# Fitting a nanobody to the nucleoid-associated protein HRbin17_00113

An aspartate stands at the centre of this binding site, a charged side chain with leucines and valines for neighbours. It belongs to a helix of the target, the bacterial nucleoid-associated protein HRbin17_00113. The helical face is acidic at one end and bears arginines at the other, with a glycine-rich loop alongside.

All structures and binding effects described here are computed predictions, and none is an experimental measurement.

The target sequence, possibly one domain of the protein: MLPSSLQQLLGKHFLRWQEQAQKMAERLQTMRLEGQAGGGQVRAIVTGTGELLEIHIDPQLLMPENHDLLEDLIVVAVRDAVRQAEETQRQQFQEMLGQLPLGGLFGLGR

The starting nanobody: DVQLQESGGGLVQAGGSLRLSCAASGSIDSFEIMGWWRQAPGKEREFVARIYRDGYTSLADSVKGRFTISIDSAENTLALQMNRLKPEDTAVYYCFAISTSLYWGQGTQVTVSS

Predicted complex (target, then binder):
């Protein structure tokens, strides 16, 4: 059975972790990240969680002969935006881990 | 910045085969999509095949089962294997690549005789 003081300390760190995770989720949902393809001819906007919100297409691509090209540019722009969201998620998670006081526990108070 | 150069075109009898290559001046692994378009005389340019960075491929219905698209990372080239060629496959074939930019090759002539 853990000492009462250690149980209380672990409980406080769990609540802090839960609060930080909620703040991270809220930040990710409000972010707007842009991917692009074809020199900006197509741009895609996603949230920090990778949810697609907007597609912007250069009007010059809106010709029938560009159908397959437009589809390819859209795929690339969305993949670029999602890749940025994935990188942002990794950075936010690493930042959250750095805010946890776990180093004190493992370092024995050094 | 990136230059694409096609090779392997030529004249072939119907039922024959050709292999087109596309060499890139930059790393081919940097593109999200590479592929081929073609343009026959008097027609609009049409999609032939594409390959994604993860290796997934998509081909036009008119060439499915006859053409294969592949990437050779060691040679830094994109290839189009064309089998059971038909006169309707006669066209200038263009290599393309997409990243943040869009690149086109100069084209190579393929002529399929009856």
């Amino acid at each position: 059975m853990l000492p009462s003081s250690l149980q209380q300390l672990l409980g406080k760190h769990f609540l802090r972790w839960q609060e930080q995770a909620q703040k991270m989720a809220e930040r990710l949902q409000t972010m707007r990240l842009e991917g692009q393809a074809g020199g900006g001819q197509v741009r895609a906007i996603v949230t920090g969680t990778g949810e697609l919100l907007e597609i912007h297409i250069d009007p010059q691509l809106l010709m029938p002969e560009n159908h397959d090209l437009l589809e390819d540019l859209i795929v690339v722009a969305v993949r670029d935006a999602v890749r940025q969201a994935e990188e942002t998620q990794r950075q936010q998670f690493q930042e959250m881990l750095g805010q946890l006081p776990l180093g004190g526990l493992f370092g024995l108070g050094r | 910045d990136v230059q694409l150069q096609e090779s392997g075109g030529g004249l072939v009898q119907a039922g024959g085969s050709l292999r087109l290559s596309c060499a890139a001046s930059g790393s081919i692994d940097s593109f999200e999509i590479m592929g081929w378009w073609r343009q026959a005389p008097g027609k609009e340019r049409e999609f032939v095949a594409r390959i994604y960075r993860d290796g997934y491929t998509s081909l036009a219905d008119s060439v499915k089962g006859r053409f294969t698209i592949s990437i050779d990372s060691a040679e830094n080239t994109l290839a189009l294997q064309m089998n059971r060629l038909k006169p309707e496959d006669t066209a200038v074939y263009y290599c393309f690549a997409i990243s943040t930019s869009l690149y086109w090759g100069q084209g190579t002539q393929v002529t399929v005789s009856s």

Numbering runs sequentially along each chain and follows no antibody scheme. In the starting model, the central aspartate, target Asp72, meets binder Ile33 from CDR1, Arg50 from CDR2 and Ile98 from CDR3. The binder's framework adds Trp37 and Phe47 against target Asp68. Each design is made from, and compared with, the best one so far, called the parent.

## 1. I98L

For I98L, in CDR3, the predicted effect is neutral. Leucine rests against target Asp72, Leu73 and Val76, just as isoleucine does. The two side chains are isomers, so this patch appears to tolerate a shifted branch point when size and hydrophobicity are preserved. The parent keeps Ile98.

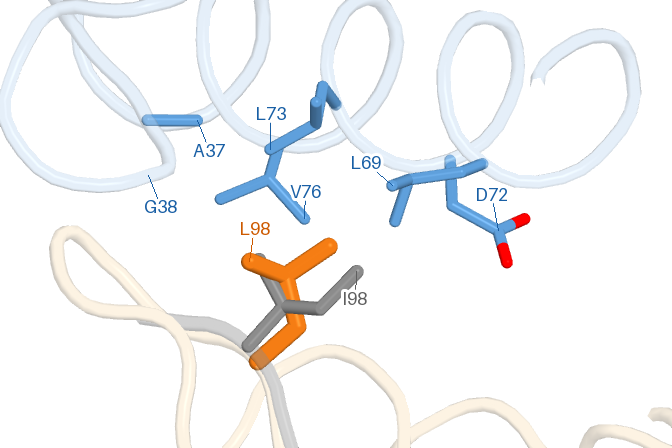
I98L, with the old side chain in gray, the new one in orange, and target residues including Asp72, Leu73 and Val76 in blue. Throughout, dashed lines are the polar contacts of just the one model drawn; the description keeps to bonds found in a majority of the models.

## 2. E32Q+R50K+Y52W

Combining E32Q in CDR1 with R50K and Y52W in CDR2 has a neutral predicted effect. Binder Gln32 still touches target Val76, but exchanges salt bridges with Arg79 and Arg83 for a hydrogen bond to Arg79. Binder Lys50 keeps the salt bridge to target Asp72 and loses that to Asp68. Binder Trp52 lies against target Val75 and Arg79, which tyrosine only grazes. Added packing may offset lost charge pairing. None is carried forward.

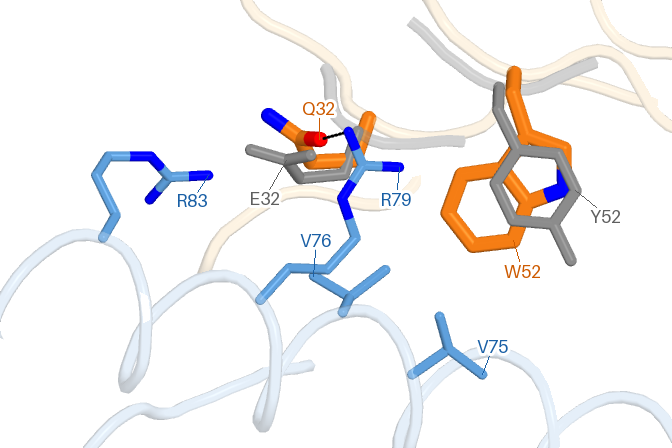
E32Q and Y52W beside target Val75, Val76, Arg79 and Arg83.

## 3. I98M

The predicted effect of I98M is strongly negative. The parent's isoleucine fits against target Asp72, Leu73 and Val76, whereas the mutant cannot be placed reliably. Since leucine is tolerated, the patch probably prefers a compact, branched side chain to a long, flexible one. Ile98 stays.

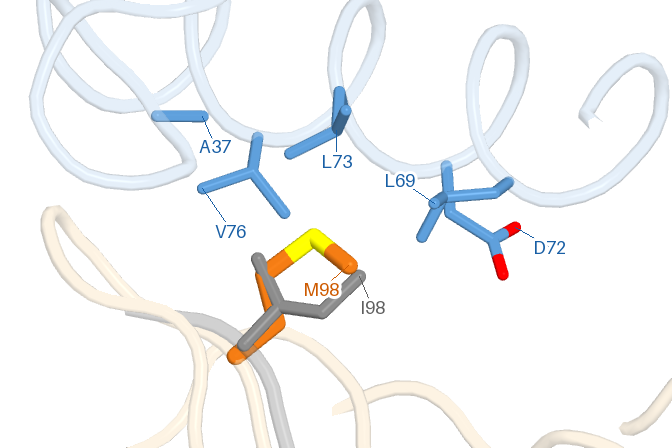
I98M among target Leu69, Asp72, Leu73 and Val76.

## 4. E32V+I33Y+L102I

E32V+I33Y+L102I alters CDR1 and CDR3, with a strongly negative predicted effect. No dependable complex emerges. Valine cannot reproduce the salt bridges to target Arg79 and Arg83, tyrosine adds bulk beside target Asp72 and Val76, and isoleucine reshapes the side chain facing target Leu69. Any of these could be responsible, and all are dropped.

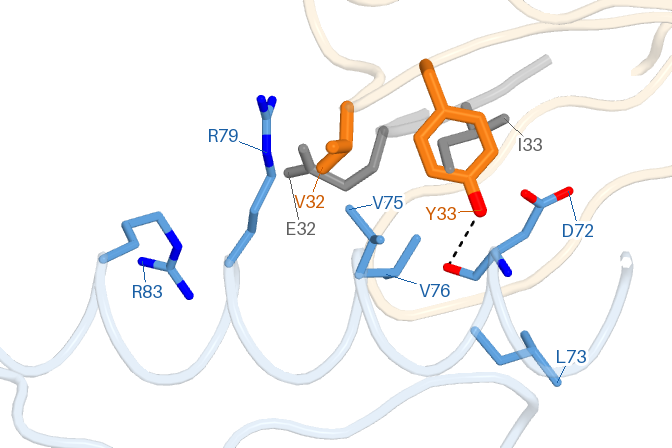
I33Y and E32V with target Asp72, Val76, Arg79 and Arg83.

## 5. S101D

With S101D, in CDR3, the predicted effect is neutral. Serine only brushes target Gly38 and Gly39, and aspartate does the same. Glycines offer no side chain to pair with a carboxylate, which may be why nothing is gained. The parent is unchanged.

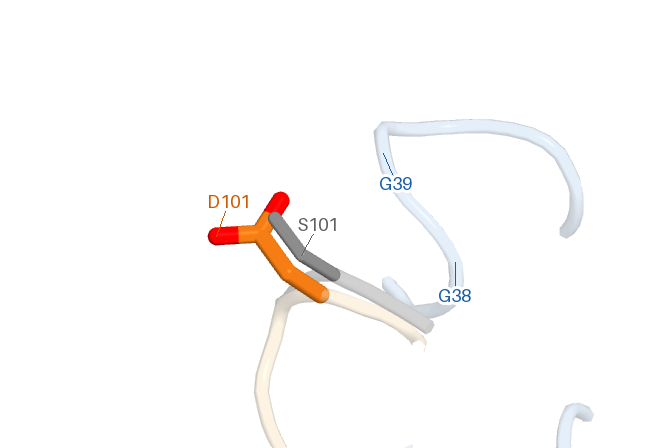
S101D next to target Gly38 and Gly39.

## 6. S101K

S101K, at the same position, has a negative predicted effect. The mutant's placement becomes uncertain, which serine's faint contact with target Gly38 and Gly39 does little to explain. Lysine's length or positive charge may matter, given that aspartate is tolerated. Ser101 is retained.

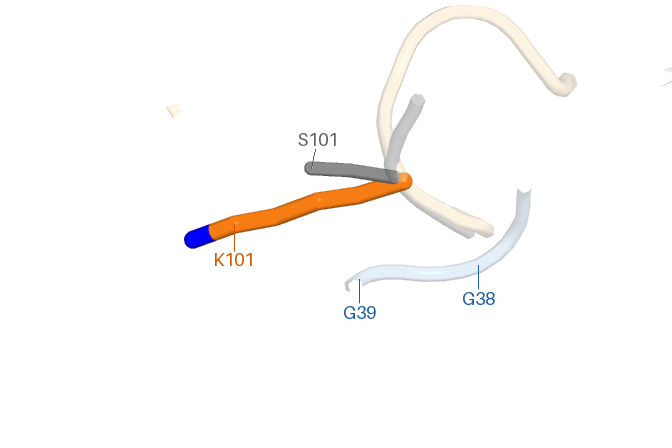
S101K, overlaid on the parent's pose, near target Gly38 and Gly39.

## 7. R50M+S99F+L102P

When R50M in CDR2 joins S99F and L102P in CDR3, the predicted effect is strongly negative. Methionine lacks the charge that pairs binder Arg50 with target Asp68 and Asp72. Phenylalanine brings a large ring near the target's glycine loop, and proline constrains the backbone where binder Leu102 meets target Leu69. No reliable pose results, and the causes cannot be separated. The parent stands.

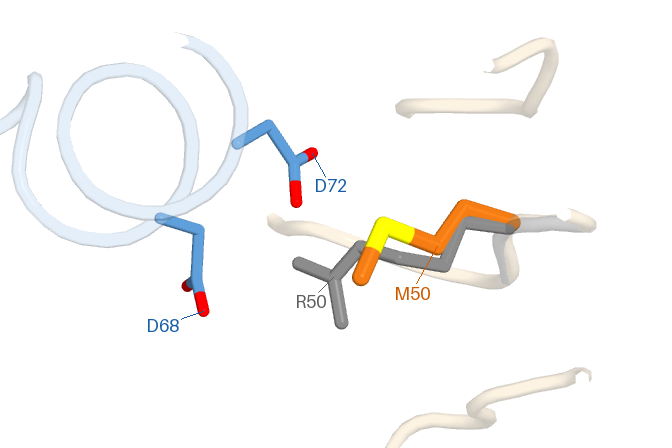
R50M, overlaid on the parent's pose, with target Asp68 and Asp72.

## 8. S99I

S99I carries a strongly negative predicted effect. In the parent, this CDR3 serine lightly touches target Gln36, Ala37, Gly38 and Val76, where strand, loop and helix come together. The mutant finds no convincing fit, perhaps because a bulky, β-branched side chain crowds that junction. It is set aside.

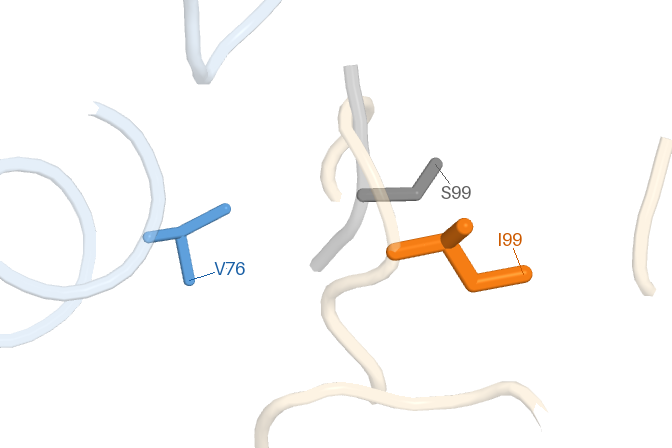
S99I beside target Val76.

## 9. I33A+R53Y+S99N

For I33A+R53Y+S99N, a mutation in each CDR, the predicted effect is strongly negative. Alanine removes most of the side chain that covers target Asp72 and Val76. Tyrosine removes a positive charge near target Arg83, in principle a relief, while asparagine enlarges the residue beside the glycine loop. Lost packing is a plausible cause, but the pose is unreliable and no mutation is isolated here. The combination is discarded.

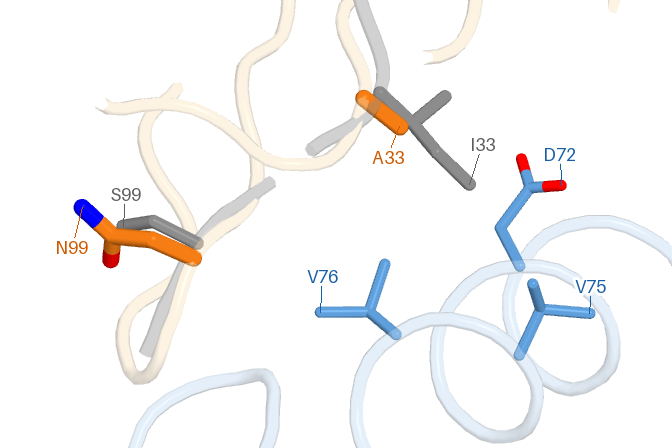
S99N and I33A with target Asp72, Val75 and Val76.

## 10. S101H

The predicted effect of S101H is neutral. Histidine skims target Gly38 and Gly39 much as serine does. There seems to be room for a ring, so bulk alone is unlikely to explain the lysine result. The parent keeps its serine.

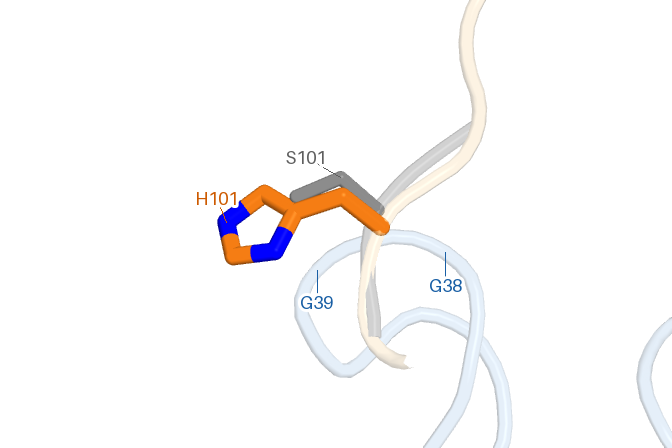
S101H alongside target Gly38 and Gly39.

## 11. E32D

Shortening the CDR1 acid through E32D has a neutral predicted effect. Aspartate preserves both the packing against target Val76 and the salt bridges to target Arg79 and Arg83. Those long, flexible arginines can presumably adjust to a shorter partner. Glu32 remains in the parent.

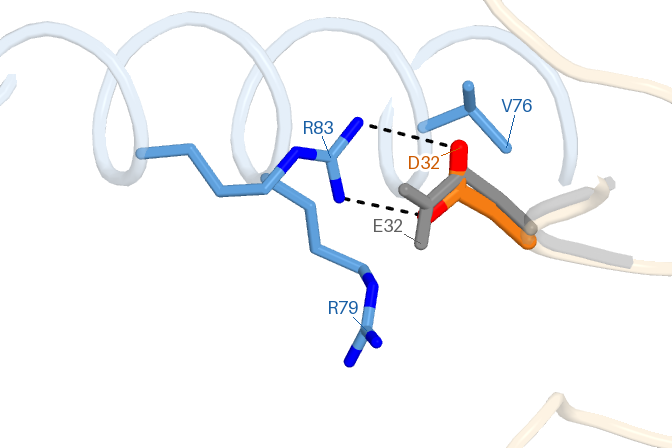
E32D facing target Val76, Arg79 and Arg83.

## 12. E32Y

With E32Y, the predicted effect is negative. The carboxylate that pairs with target Arg79 and Arg83 is gone, and the complex is no longer well defined. Uncharged glutamine is tolerated in design 2, albeit with other mutations, so the ring's size may matter as well as the lost charge. The mutation is not kept.

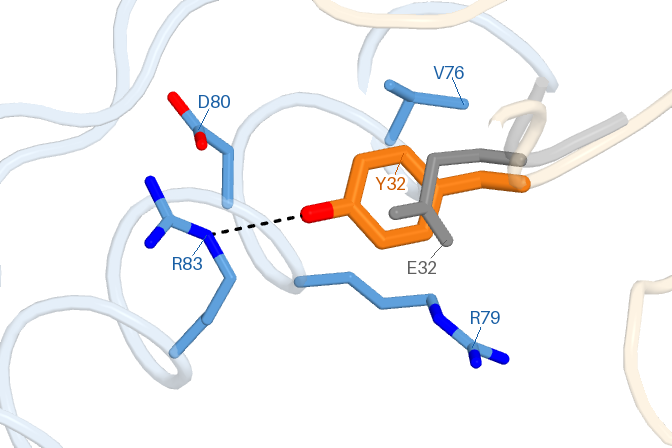
E32Y near target Val76, Arg79, Asp80 and Arg83.

## 13. S99E

S99E gives a negative predicted effect. Serine's light contacts with target Gln36, Ala37, Gly38 and Val76 give way to an uncertain pose. None of these neighbours offers a positive charge, so a long acidic side chain is probably hard to accommodate. The parent is retained.

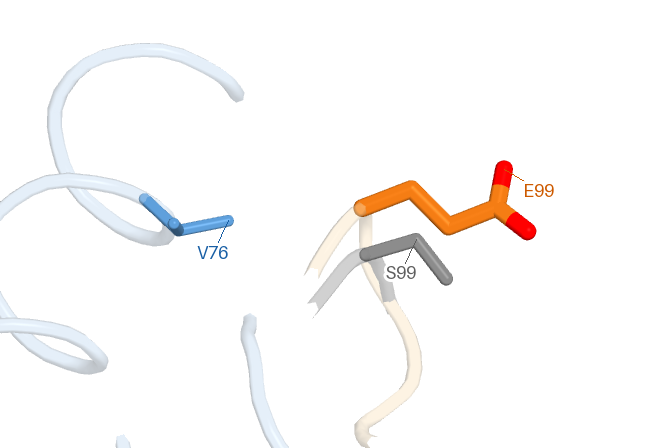
S99E next to target Val76.

## 14. T100D

For T100D, in CDR3, the predicted effect is negative. Binder Thr100 hydrogen-bonds to target Gly38 and Gly39, backbone to backbone. Aspartate has the same backbone groups, yet the mutant has no trustworthy placement. Threonine may help shape the loop for this pairing, or a carboxylate may sit poorly near the target's carbonyls. Thr100 stays.

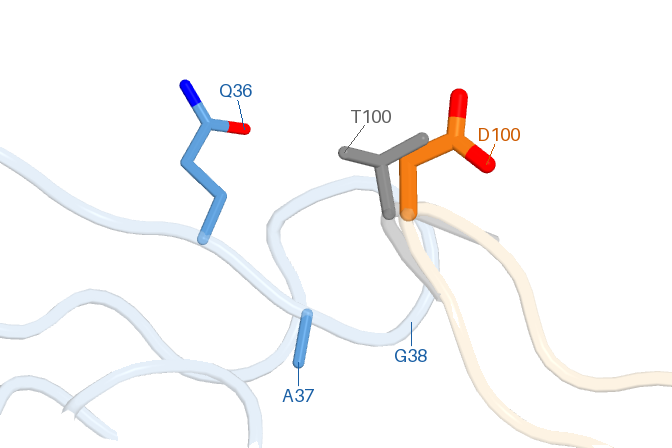
T100D with target Gln36, Ala37 and Gly38.

## 15. S99N

Made alone, S99N has a positive predicted effect. Like serine, asparagine only grazes target Gln36, Ala37, Gly38 and Val76, but neighbouring binder Thr100 now settles against target Gln36. A small, neutral, polar residue may adjust CDR3 in a way that isoleucine and glutamate cannot. This also suggests that the loss in design 9 involves its other mutations. The design becomes the parent.

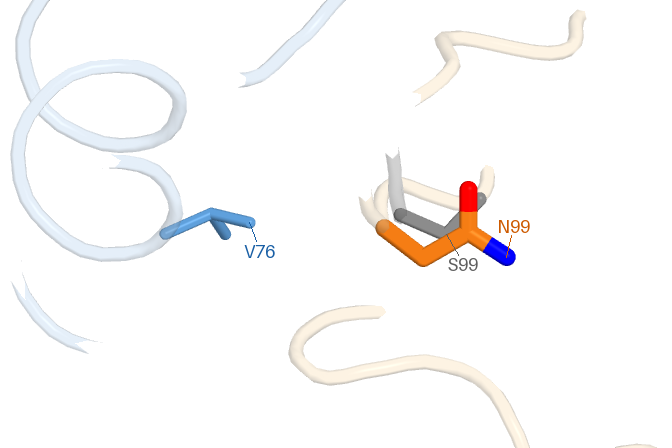
S99N beside target Val76.

## 16. Y52Q

Adding Y52Q in CDR2 yields a positive predicted effect. Tyrosine makes only marginal contact with target Val75 and Arg79, whereas glutamine forms a hydrogen bond to Arg79. An amide oxygen is a good acceptor for arginine, and this directed contact probably serves better than a loosely placed ring. The new parent carries Y52Q+S99N.

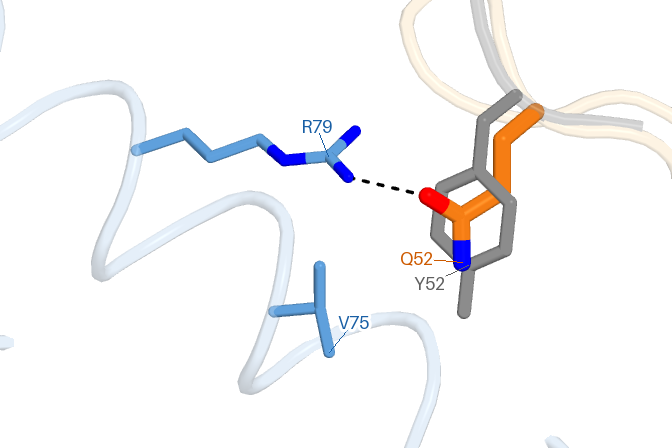
Y52Q with target Val75 and Arg79.

## 17. I98P+S101N+L102F

The predicted effect of I98P+S101N+L102F, all in CDR3, is strongly negative. Proline replaces the side chain lying on target Asp72, Leu73 and Val76, and restricts the backbone. Phenylalanine adds bulk at target Leu69, while asparagine alters the position skirting the glycine loop. With no credible pose, proline is a reasonable but unproven suspect. The parent stands.

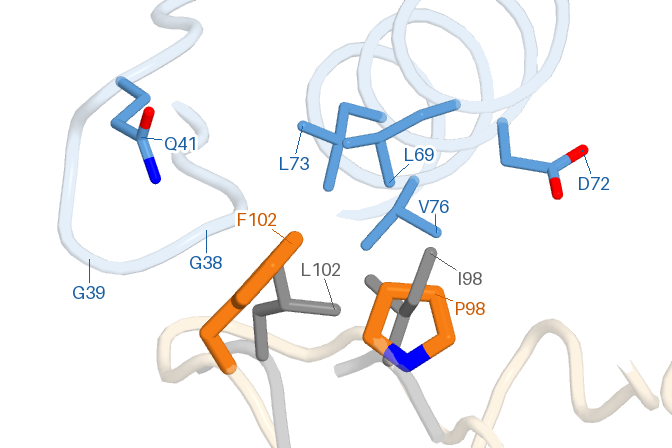
I98P and L102F with target residues including Leu69, Asp72, Leu73 and Val76.

## 18. D54G+Y56L+S58K

The predicted effect of D54G+Y56L+S58K, all in CDR2, is positive. None of the old residues touches the target consistently, nor do the new Gly54 and Leu56. Binder Lys58, however, forms salt bridges with target Asp68 and Glu71, while binder Arg50 gives up its bridge to Asp68. Wider coverage of the acidic patch is a likely explanation, although the other mutations could contribute through loop shape or overall charge. All three pass into the parent.

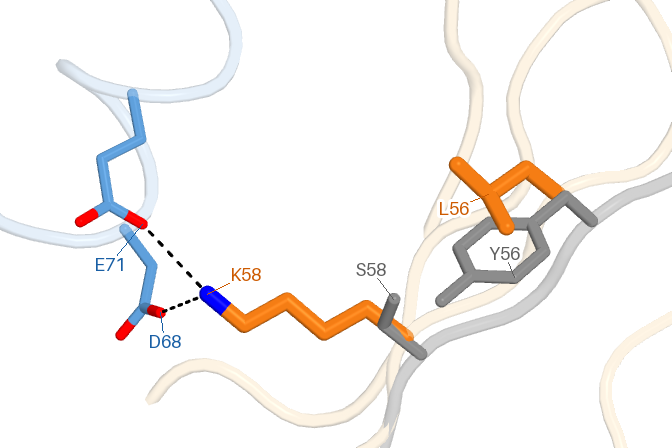
S58K and Y56L with target Asp68 and Glu71.

## 19. I33N+Q52E+L102S

I33N+Q52E+L102S spans the three CDRs and has a strongly negative predicted effect. Polar residues replace binder Ile33, which in this parent covers target Asp72, Val75 and Val76, and binder Leu102, which meets target Leu69. Glutamate could in principle pair with target Arg79 in place of glutamine's hydrogen bond, but the pose is too uncertain to tell. Lost hydrophobic packing may be the cause. None is adopted.

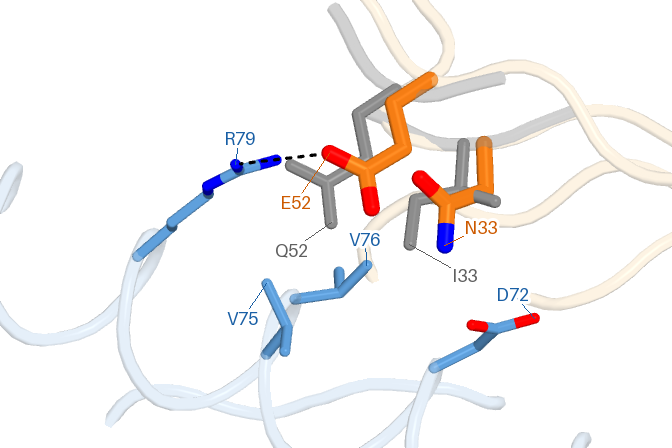
I33N and Q52E beside target Asp72, Val75, Val76 and Arg79.

## The resulting nanobody

The best overall is design 18, which carries Y52Q+D54G+Y56L+S58K+S99N. It is predicted to be far better than the starting nanobody, and its interface is modelled with moderate confidence.

Its sequence: DVQLQESGGGLVQAGGSLRLSCAASGSIDSFEIMGWWRQAPGKEREFVARIQRGGLTKLADSVKGRFTISIDSAENTLALQMNRLKPEDTAVYYCFAINTSLYWGQGTQVTVSS

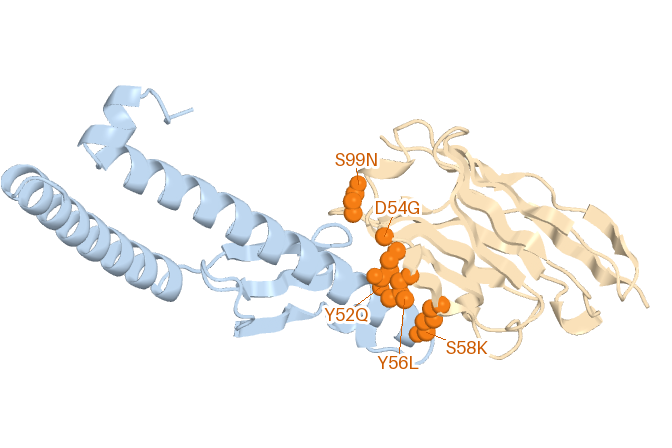
The whole final complex, with the target in pale blue, the binder in pale orange, and side chains that differ from the start as orange spheres.

## What this target wants from a binder

The predictions favor a hydrophobic centre flanked by complementary charges. Branched aliphatic residues at binder positions 33, 98 and 102 cover the target helix from Leu69 to Val76, supported by framework Trp37 and Phe47. Position 98 accepts isoleucine or leucine but disfavors methionine. The evidence for positions 33 and 102 is less direct, since they change only in combinations.

At the basic end, target Arg79 and Arg83 are matched by glutamate or aspartate at binder position 32, with glutamine at 52 also engaging Arg79. At the acidic end, the favored arrangement pairs binder Arg50 with target Asp72, and binder Lys58 with target Asp68 and Glu71.

Beside the glycine loop, the predictions favor binder Asn99 and Thr100, whose backbones both hydrogen-bond to it in the final model. Binder position 101 tolerates serine, aspartate or histidine. The models argue against tyrosine at 32, isoleucine or glutamate at 99, aspartate at 100 and lysine at 101, so even positions that scarcely touch the target deserve care.